# An antibody Fv against the Weaselvirus minor tail protein

This site on the Weaselvirus minor tail protein posed a problem of mixed chemistry. Exposed prolines and aromatic rings lay among acidic and basic side chains, so a binder had to cover nonpolar surface while accommodating the charges around it. All structures and outcomes here were computed, and none was measured experimentally.

Target sequence: MRNEPFIGERFPVSEFTQSDIGAYIRFPWKSKEGQLHLIVTGELRQISYNSSEVHLNLVGISHEYGDLEEFTFPSGFEVEIVDPKEPGLI

Starting Fv: VH: QVQLQESGPGLVKPSETLSLTCTVSGGSISDRNVQWGWIRQPPGKGLEWIGSIYVDVPDFYNPSLKSRVTISVDTSKNQFSLKMNSMTAADTAVYYCARLSFAKGPSRREGYGHYFDYWGQGTLVTVSS VL: QSALTQPPSVSGAPGQRVAISCTGSSANIGRYSIVHWYQQLPRTAPKLLIYGNSKRASGVPDRFSGSQSGTSASLVITGLQPEDEADYFCQSYDSSSESQVFGTGTKVTVL

Here is the predicted structure of the unmutated complex.
């Protein structure tokens, strides 16, 4: 029996499994071209691994359907697990 | 083997910005699986983590310092830097740069964390007029 | 009030065994179950000693060992040598402060 990630906690992306699909995550990010600082929040829809990297595919919280956005992380990178009912997420 | 060397001014006036640079040799700052960070130690006291970053993803800061700290990377010079605004006498300390690596433990929820595997020699920064 | 508490000092004669405790809480060691240790010789930078609870860094003699249980960790030095006289710090992540935290430090004195 695996334990679920706790809301409000940091969680290493390398430890996500299939049962974590549908979790809402938040993490700081940078745009590659503009060096803008971003806060990304999305729903986890796919997990895959390539070498020593972790690929997470997310959709927007208010997006019923649409293209997945892929983010590539080092395996030790931690994201915050968020409550989808948190005020201000939409 | 990786070596780190701090450089920057040893004296900073109150209210001014500290700017330190760490030069990495024997390894590449572009390694995406490590973090590059800063720690400080007031004279005769313990160690305080300031912040750390991955080269391609955002930085992590001690929340008590976050509002006045920026860490950045210059891959062309194999360097990373610390800027700390609004310095006061309480910021007098030895400043260390370091590399952080990820340790994985025996279970998915437990036994993982980051540790400081290489440290610079440290540079004393004194804040006084 | 530090998140990780260590005894301020321990001492032993050459050849003896000393142990250094690192006492945390459910917000750090008890949650992540991982502790790292550093040796800081006088007027020098800290050096990694033990990582992942019990793994020795390169070049560290096997008389240094570490362990973790519950909310606490321990560093043990057997066959104490004069060059082991230093400050020792534990380190873990602490969720309540959202920070990497170091213990209060322990000075080891070789008698």
């Amino acid at each position: 029996m695996r334990n679920e990630p706790f809301i409000g906690e940091r969680f290493p992306v390398s430890e996500f499994t299939q049962s974590d699909i549908g979790a809402y995550i938040r993490f700081p990010w940078k745009s590659k071209e503009g060096q803008l600082h971003l806060i990304v929040t999305g729903e986890l829809r796919q997990i895959s691994y390539n070498s020593s990297e972790v690929h997470l595919n997310l959709v927007g919280i208010s997006h019923e359907y649409g293209d997945l956005e892929e983010f590539t992380f080092p395996s030790g990178f931690e994201v915050e697990i968020v409550d989808p009912k948190e005020p201000g997420l939409i | 083997q990786v070596q780190l060397q701090e450089s920057g001014p040893g004296l900073v006036k109150p209210s001014e910005t500290l700017s330190l640079t760490c030069t990495v040799s024997g390894g590449s700052i572009s390694d995406r699986n490590v973090q590059w960070g800063w720690i400080r130690q007031p004279p005769g006291k313990g160690l305080e983590w300031i912040g750390s970053i991955y080269v391609d993803v955002p930085d992590f800061y001690n929340p008590s310092l976050k509002s006045r700290v920026t860490i950045s990377v210059d891959t062309s010079k194999n360097q990373f830097s610390l800027k700390m605004n609004s310095m006061t006498a309480a910021d007098t300390a030895v400043y260390y740069c370091a590399r952080l690596s990820f340790a994985k433990g025996p279970s998915r929820r437990e036994g993982y964390g980051h540790y400081f595997d290489y440290w610079g020699q440290g540079t004393l920064v004194t804040v006084s007029s | 009030q530090s998140a990780l508490t260590q005894p301020p000092s321990v001492s032993g004669a050459p050849g003896q065994r000393v142990a250094i405790s690192c006492t945390g809480s459910s917000a750090n060691i008890g949650r992540y179950s991982i502790v790292h240790w550093y040796q800081q010789l006088p007027r020098t930078a800290p050096k990694l000693l033990i990582y992942g609870n019990s793994k020795r860094a390169s070049g560290v003699p096997d008389r240094f060992s570490g362990s973790q249980s519950g909310t606490s960790a321990s560093l043990v030095i057997t066959g104490l040598q004069p060059e082991d006289e230093a400050d020792y710090f534990c380190q873990s992540y602490d969720s309540s402060s959202e920070s990497q935290v170091f213990g209060t430090g322990t000075k080891v004195t070789v008698l």

Binder residues carry HC or LC for the heavy or light chain, and unprefixed residues belong to the target. Numbering is sequential along each chain rather than by an antibody scheme. Each trial was compared with the baseline, the best design up to that point.

## The heavy-chain loops

Trial 1 combined HC Y54L, HC R108K and HC Y112N. The tyrosines had packed on P74 and F77 and on P12, respectively, while the arginine had contacted E15 and formed a salt bridge with D20. The binder bearing these swaps was predicted to engage the target less tightly than the baseline. It had no reliable pose, and the loss could not be assigned to one swap.

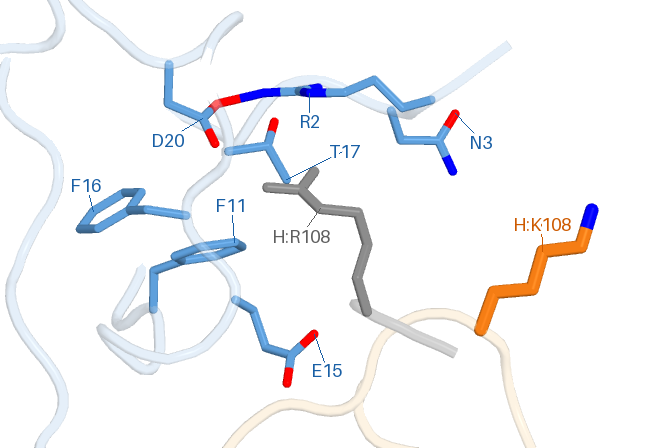
HC R108K is overlaid on the baseline pose near E15 and D20, with the old side chain gray, the new one orange and target residues blue. Here and below, any dashes link polar atoms that lie close in one sampled model; the discussion ignores those that don't recur across predictions.

Trial 2, HC N33W, replaced a CDR-H1 asparagine that hydrogen-bonded to S52. Predicted affinity turned out lower. No dependable pose emerged, but the bulky indole may have been a poor fit for a small polar contact.

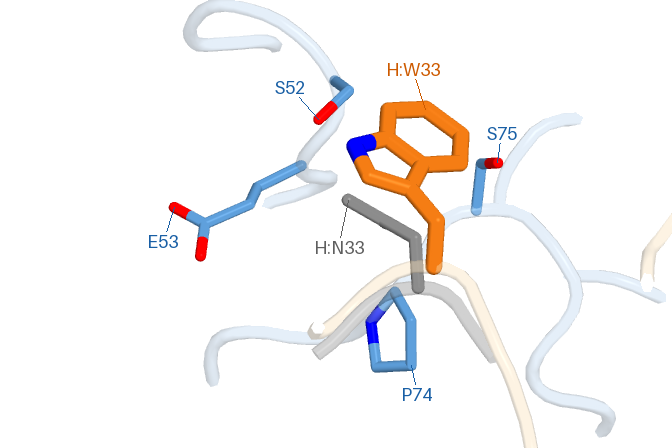
HC N33W is overlaid on the baseline pose beside S52 and E53.

Trial 3, HC P58A, changed a CDR-H2 proline resting on P28 and W29. As a result, computed affinity increased greatly, and this design became the baseline. The alanine packed on P28 and F77, HC V57 gained a backbone-to-backbone hydrogen bond with K30, and HC D59 gained packing and a salt bridge there. HC R109 lost its contact with F6. Removing the proline ring probably let the loop settle against the target strand while keeping the side chain small.

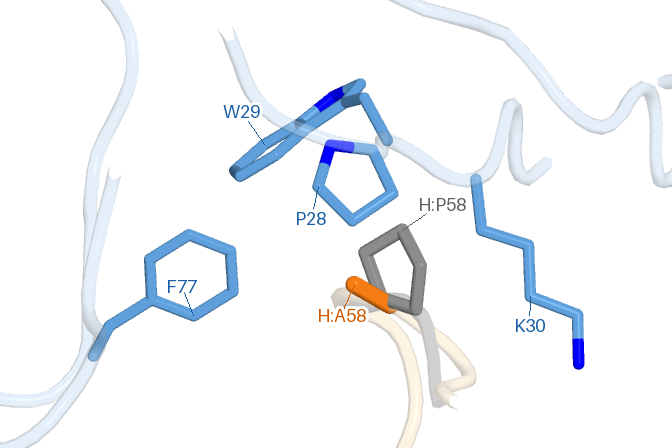
HC P58A is shown with P28, W29, K30 and F77.

## Around G76 and F77

Trial 4, HC H114R, replaced a CDR-H3 histidine that hydrogen-bonded to the G76 backbone and packed on E78. This binder was predicted to engage the target far less tightly and had no credible pose. Although arginine complements glutamate in charge, the backbone bond may have required histidine's compact geometry.

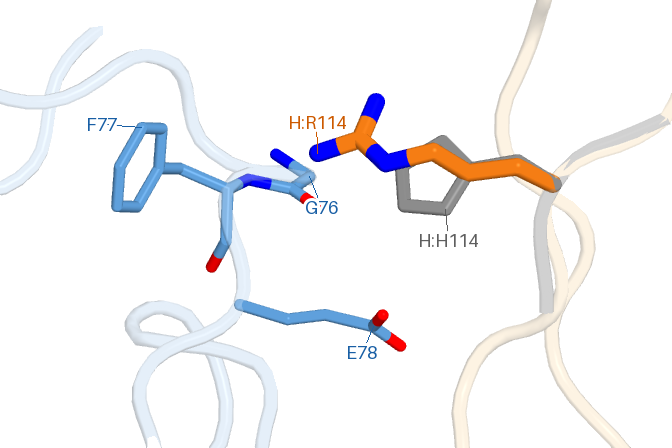
HC H114R is overlaid on the baseline pose near G76, F77 and E78.

Trial 5, HC F60V, shortened a side chain that lay against P28 and F77. Modelled affinity turned out lower. Valine only grazed P28, apparently lacking the reach to cover this nonpolar patch.

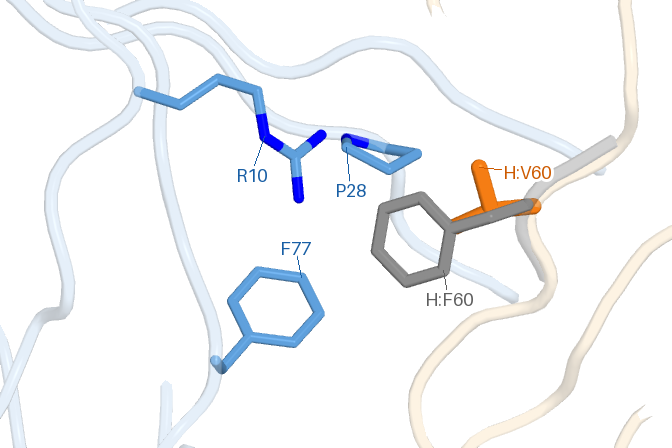
HC F60V is shown with R10, P28 and F77.

Trial 6 joined HC Y54H, HC F102G and HC G113E. The tyrosine had packed on P74 and F77 and hydrogen-bonded to the backbone of G76 and F77. The phenylalanine had covered P12 and G76, and the glycine had brushed E78. Predicted affinity decreased sharply, and the pose was uncertain. Lost ring packing and a new acid near E78 were both plausible causes.

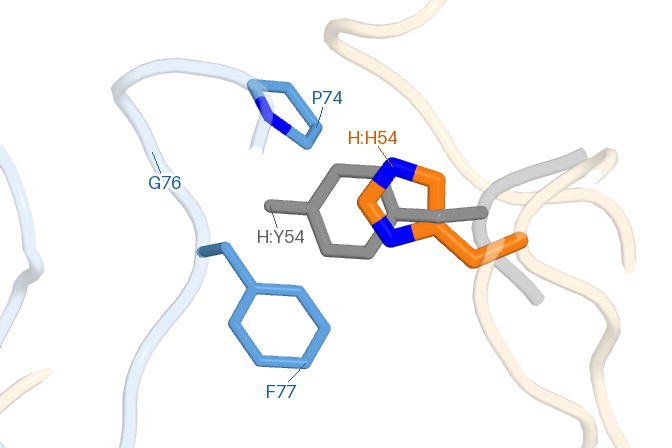
HC Y54H is shown with P74, G76 and F77.

Trial 7 made HC D56K, HC H114Y and LC S96Y. Of the old residues, only the histidine had steady contacts, with G76 and E78. This binder was expected to engage the target much less tightly and could not be placed with confidence. The result fitted a need for HC H114, though the other swaps may have contributed.

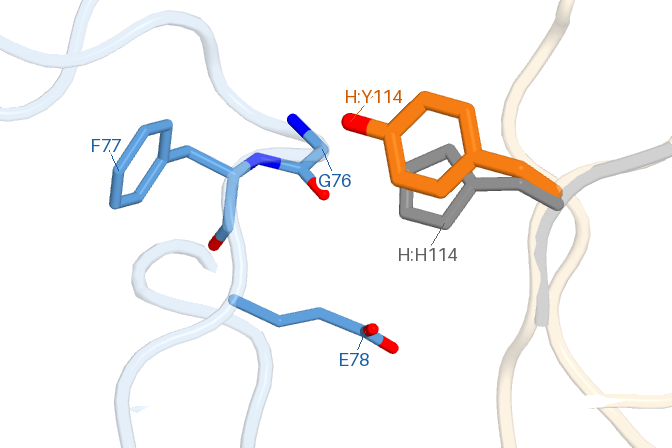
HC H114Y is overlaid on the baseline pose near G76, F77 and E78.

## The light chain and neighbouring loops

Trial 8, LC Y93L, replaced a CDR-L3 tyrosine packed on R10. Computed affinity turned out lower. Leucine still touched R10, while HC D59 lost its packing on K30. An aromatic face may have suited arginine's flat, charged group better than an aliphatic side chain did.

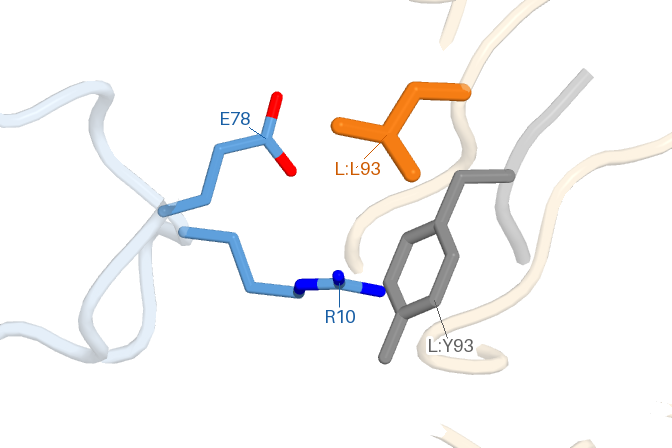
LC Y93L is shown with R10 and E78.

Trial 9 combined HC F102I, HC G113D and LC R31K. The phenylalanine had packed on P12 and G76, the glycine had skimmed E78, and the arginine had lightly touched I7 and E9. Predicted affinity decreased steeply, with no trustworthy pose. As in trial 6, ring loss coincided with an acid near E78, so their effects could not be separated.

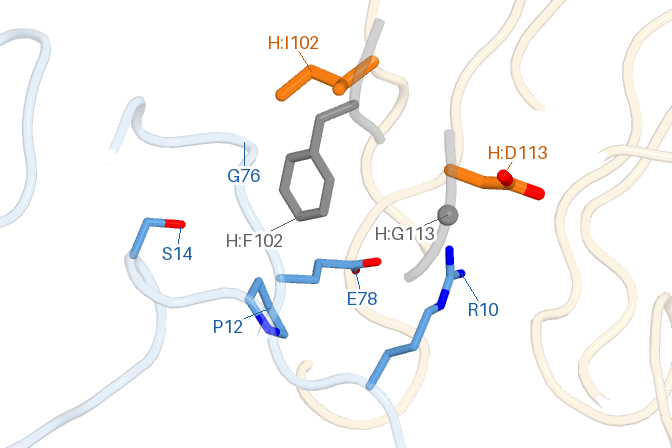
HC F102I and HC G113D are shown with R10, P12, G76 and E78.

Trial 10 made HC D59A, LC R31Q and LC Y32L. The aspartate had formed the K30 salt bridge, the arginine had brushed I7 and E9, and the tyrosine had packed on F6. The resulting binder was predicted to engage the target far less tightly. Leucine kept the F6 contact and glutamine hydrogen-bonded to N3, but alanine merely grazed P28. The missing salt bridge was a likely contributor, though it was not tested alone.

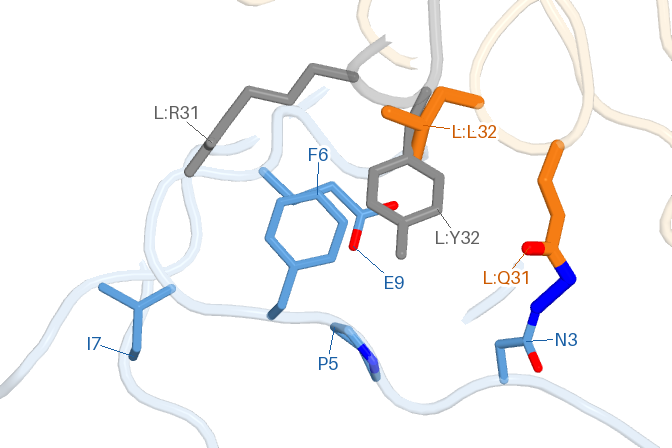
LC Y32L and LC R31Q are shown with N3, F6, I7 and E9.

## CDR-H3 between P12 and E78

Trial 11, HC F102R, changed only the ring covering P12 and G76. Modelled affinity turned out much lower, and no convincing pose was found. A long, flexible cation probably could not replace a compact ring here, even with E78 nearby.

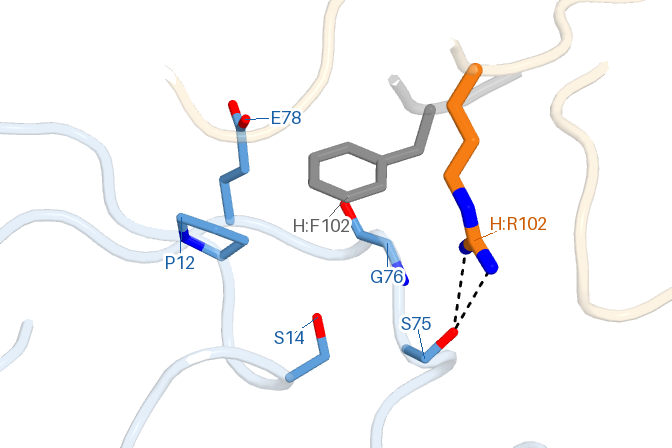
HC F102R is shown with P12, G76 and E78.

Trial 12 combined HC F102H, HC R109D and LC Q100E. Only the phenylalanine had steady contacts, again with P12 and G76. Predicted affinity increased, and all three swaps entered the baseline. Histidine kept both contacts and added packing and a hydrogen bond with E78. HC D109 brushed N3, LC E100 made no steady contact, and HC R108 no longer sat near the like-charged R2. A ring able to hydrogen-bond offered a plausible explanation, but the gain belonged to the set.

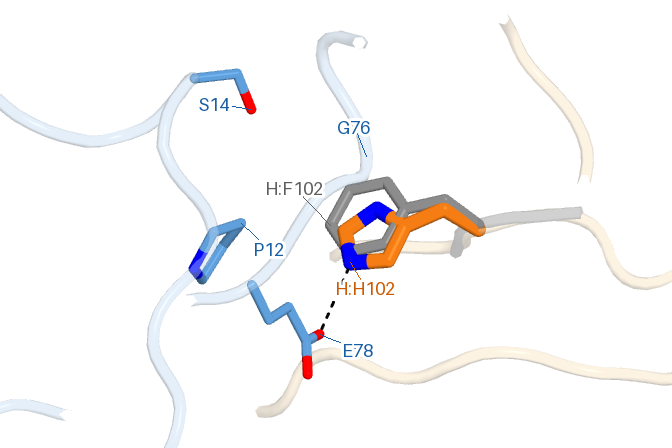
HC F102H is shown with P12, G76 and E78.

Trial 13, HC Y112D, replaced a tyrosine lying against F11, P12 and E15. This binder was expected to engage the target less tightly. Aspartate retained P12 but sat close to E15 and E78, and HC H102 lost its contacts with P12 and E78. Charge repulsion probably compounded the loss of the ring.

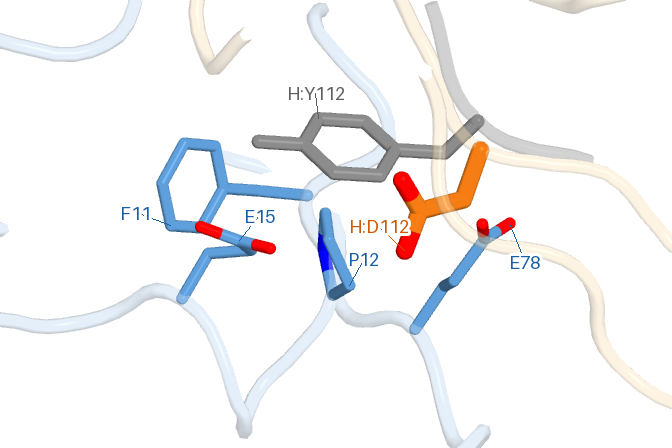
HC Y112D is shown with F11, P12, E15 and E78.

Trial 14, HC Y112H, replaced the same tyrosine on F11, P12 and E15. Computed affinity turned out higher, and the swap was carried forward. Histidine packed on R10, P12 and E78 and hydrogen-bonded to E78 and the R10 backbone. HC R108 gained packing on E15, while HC H102 gave up P12. The imidazole seemed to preserve ring packing while linking two polar partners.

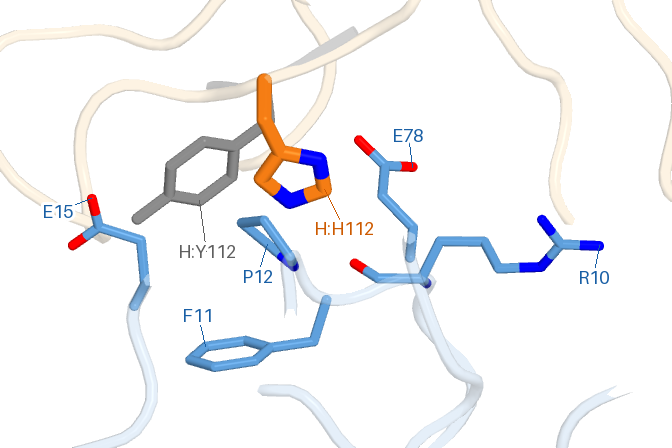
HC Y112H is shown with R10, P12, E15 and E78.

## The K30 edge

Trial 15 made HC D59E, HC D109E and LC Y32I. The old residues had, respectively, paired with K30, grazed F6, and packed on F6 and E9. Predicted affinity decreased. HC E59 kept the salt bridge and HC E109 packed on F6, but LC I32 had no steady contact and HC H112 lost both hydrogen bonds. Those losses may have mattered, though no single swap could be blamed.

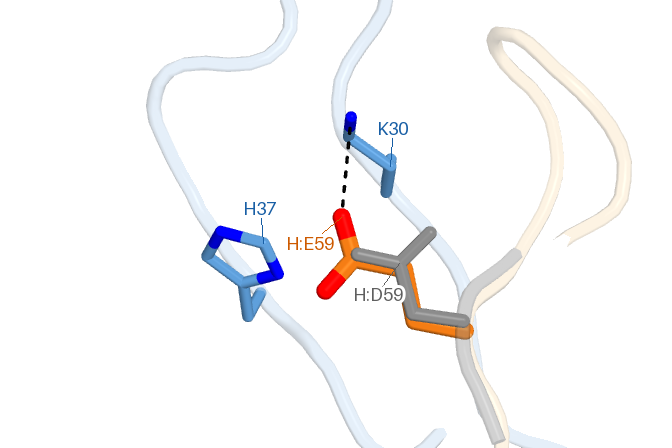
HC D59E is shown with K30 and H37.

Trial 16, HC A58K, replaced the alanine packed on P28 and F77. This binder was predicted to engage the target far less tightly and lacked a reliable pose. Lysine may have been too long for the space and repelled by K30.

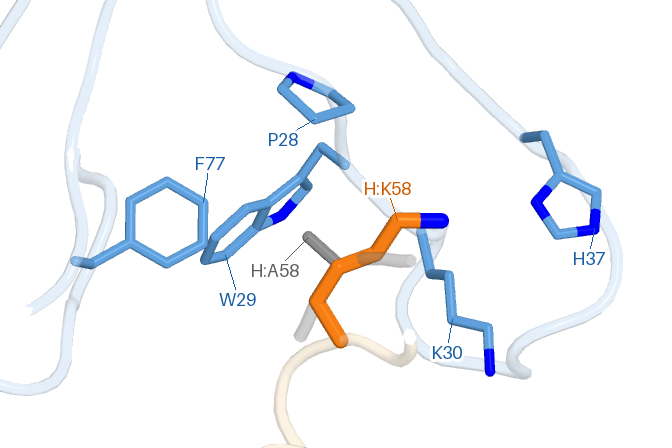
HC A58K is shown with P28, K30 and F77.

## What the predictions favored

The best design came from trial 14 and carried HC P58A, HC F102H, HC R109D, HC Y112H and LC Q100E. Its predicted binding was far stronger than that of the starting Fv, with moderate confidence in the modelled interface.

Final Fv: VH: QVQLQESGPGLVKPSETLSLTCTVSGGSISDRNVQWGWIRQPPGKGLEWIGSIYVDVADFYNPSLKSRVTISVDTSKNQFSLKMNSMTAADTAVYYCARLSHAKGPSRDEGHGHYFDYWGQGTLVTVSS VL: QSALTQPPSVSGAPGQRVAISCTGSSANIGRYSIVHWYQQLPRTAPKLLIYGNSKRASGVPDRFSGSQSGTSASLVITGLQPEDEADYFCQSYDSSSESEVFGTGTKVTVL

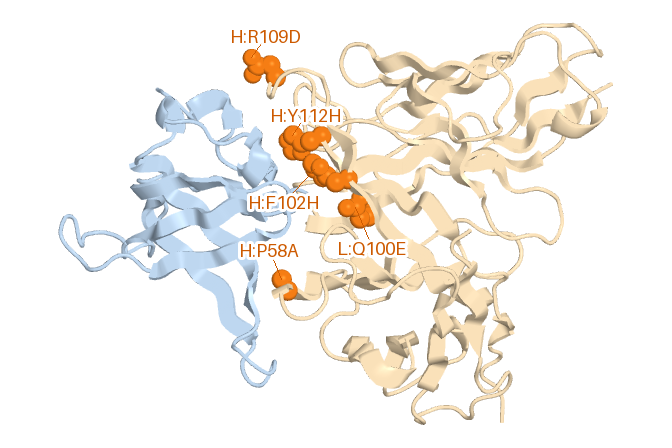
The final complex is shown with the target pale blue, the binder pale orange and the side chains changed from the start as orange spheres.

In CDR-H2, the predictions favored a small alanine at HC 58 and an aromatic ring at HC 60 over P28 and F77. HC Y54 on P74 and the HC D59 salt bridge with K30 also stayed, though both were changed only in combinations.

In CDR-H3, they favored histidines at HC 102, 112 and 114, compact rings that could pack and hydrogen-bond around R10, P12, G76 and E78. Support for HC H102 was less direct, since it arrived with other swaps. HC K104 and HC R108 supplied positive charge to E15 and D20, and the models preferred tyrosine at LC 93 against R10.

The predictions argued against long cations at HC 58, 102 and 114, tryptophan in place of HC N33, and acids facing E15 and E78 from HC 112 or possibly HC 113.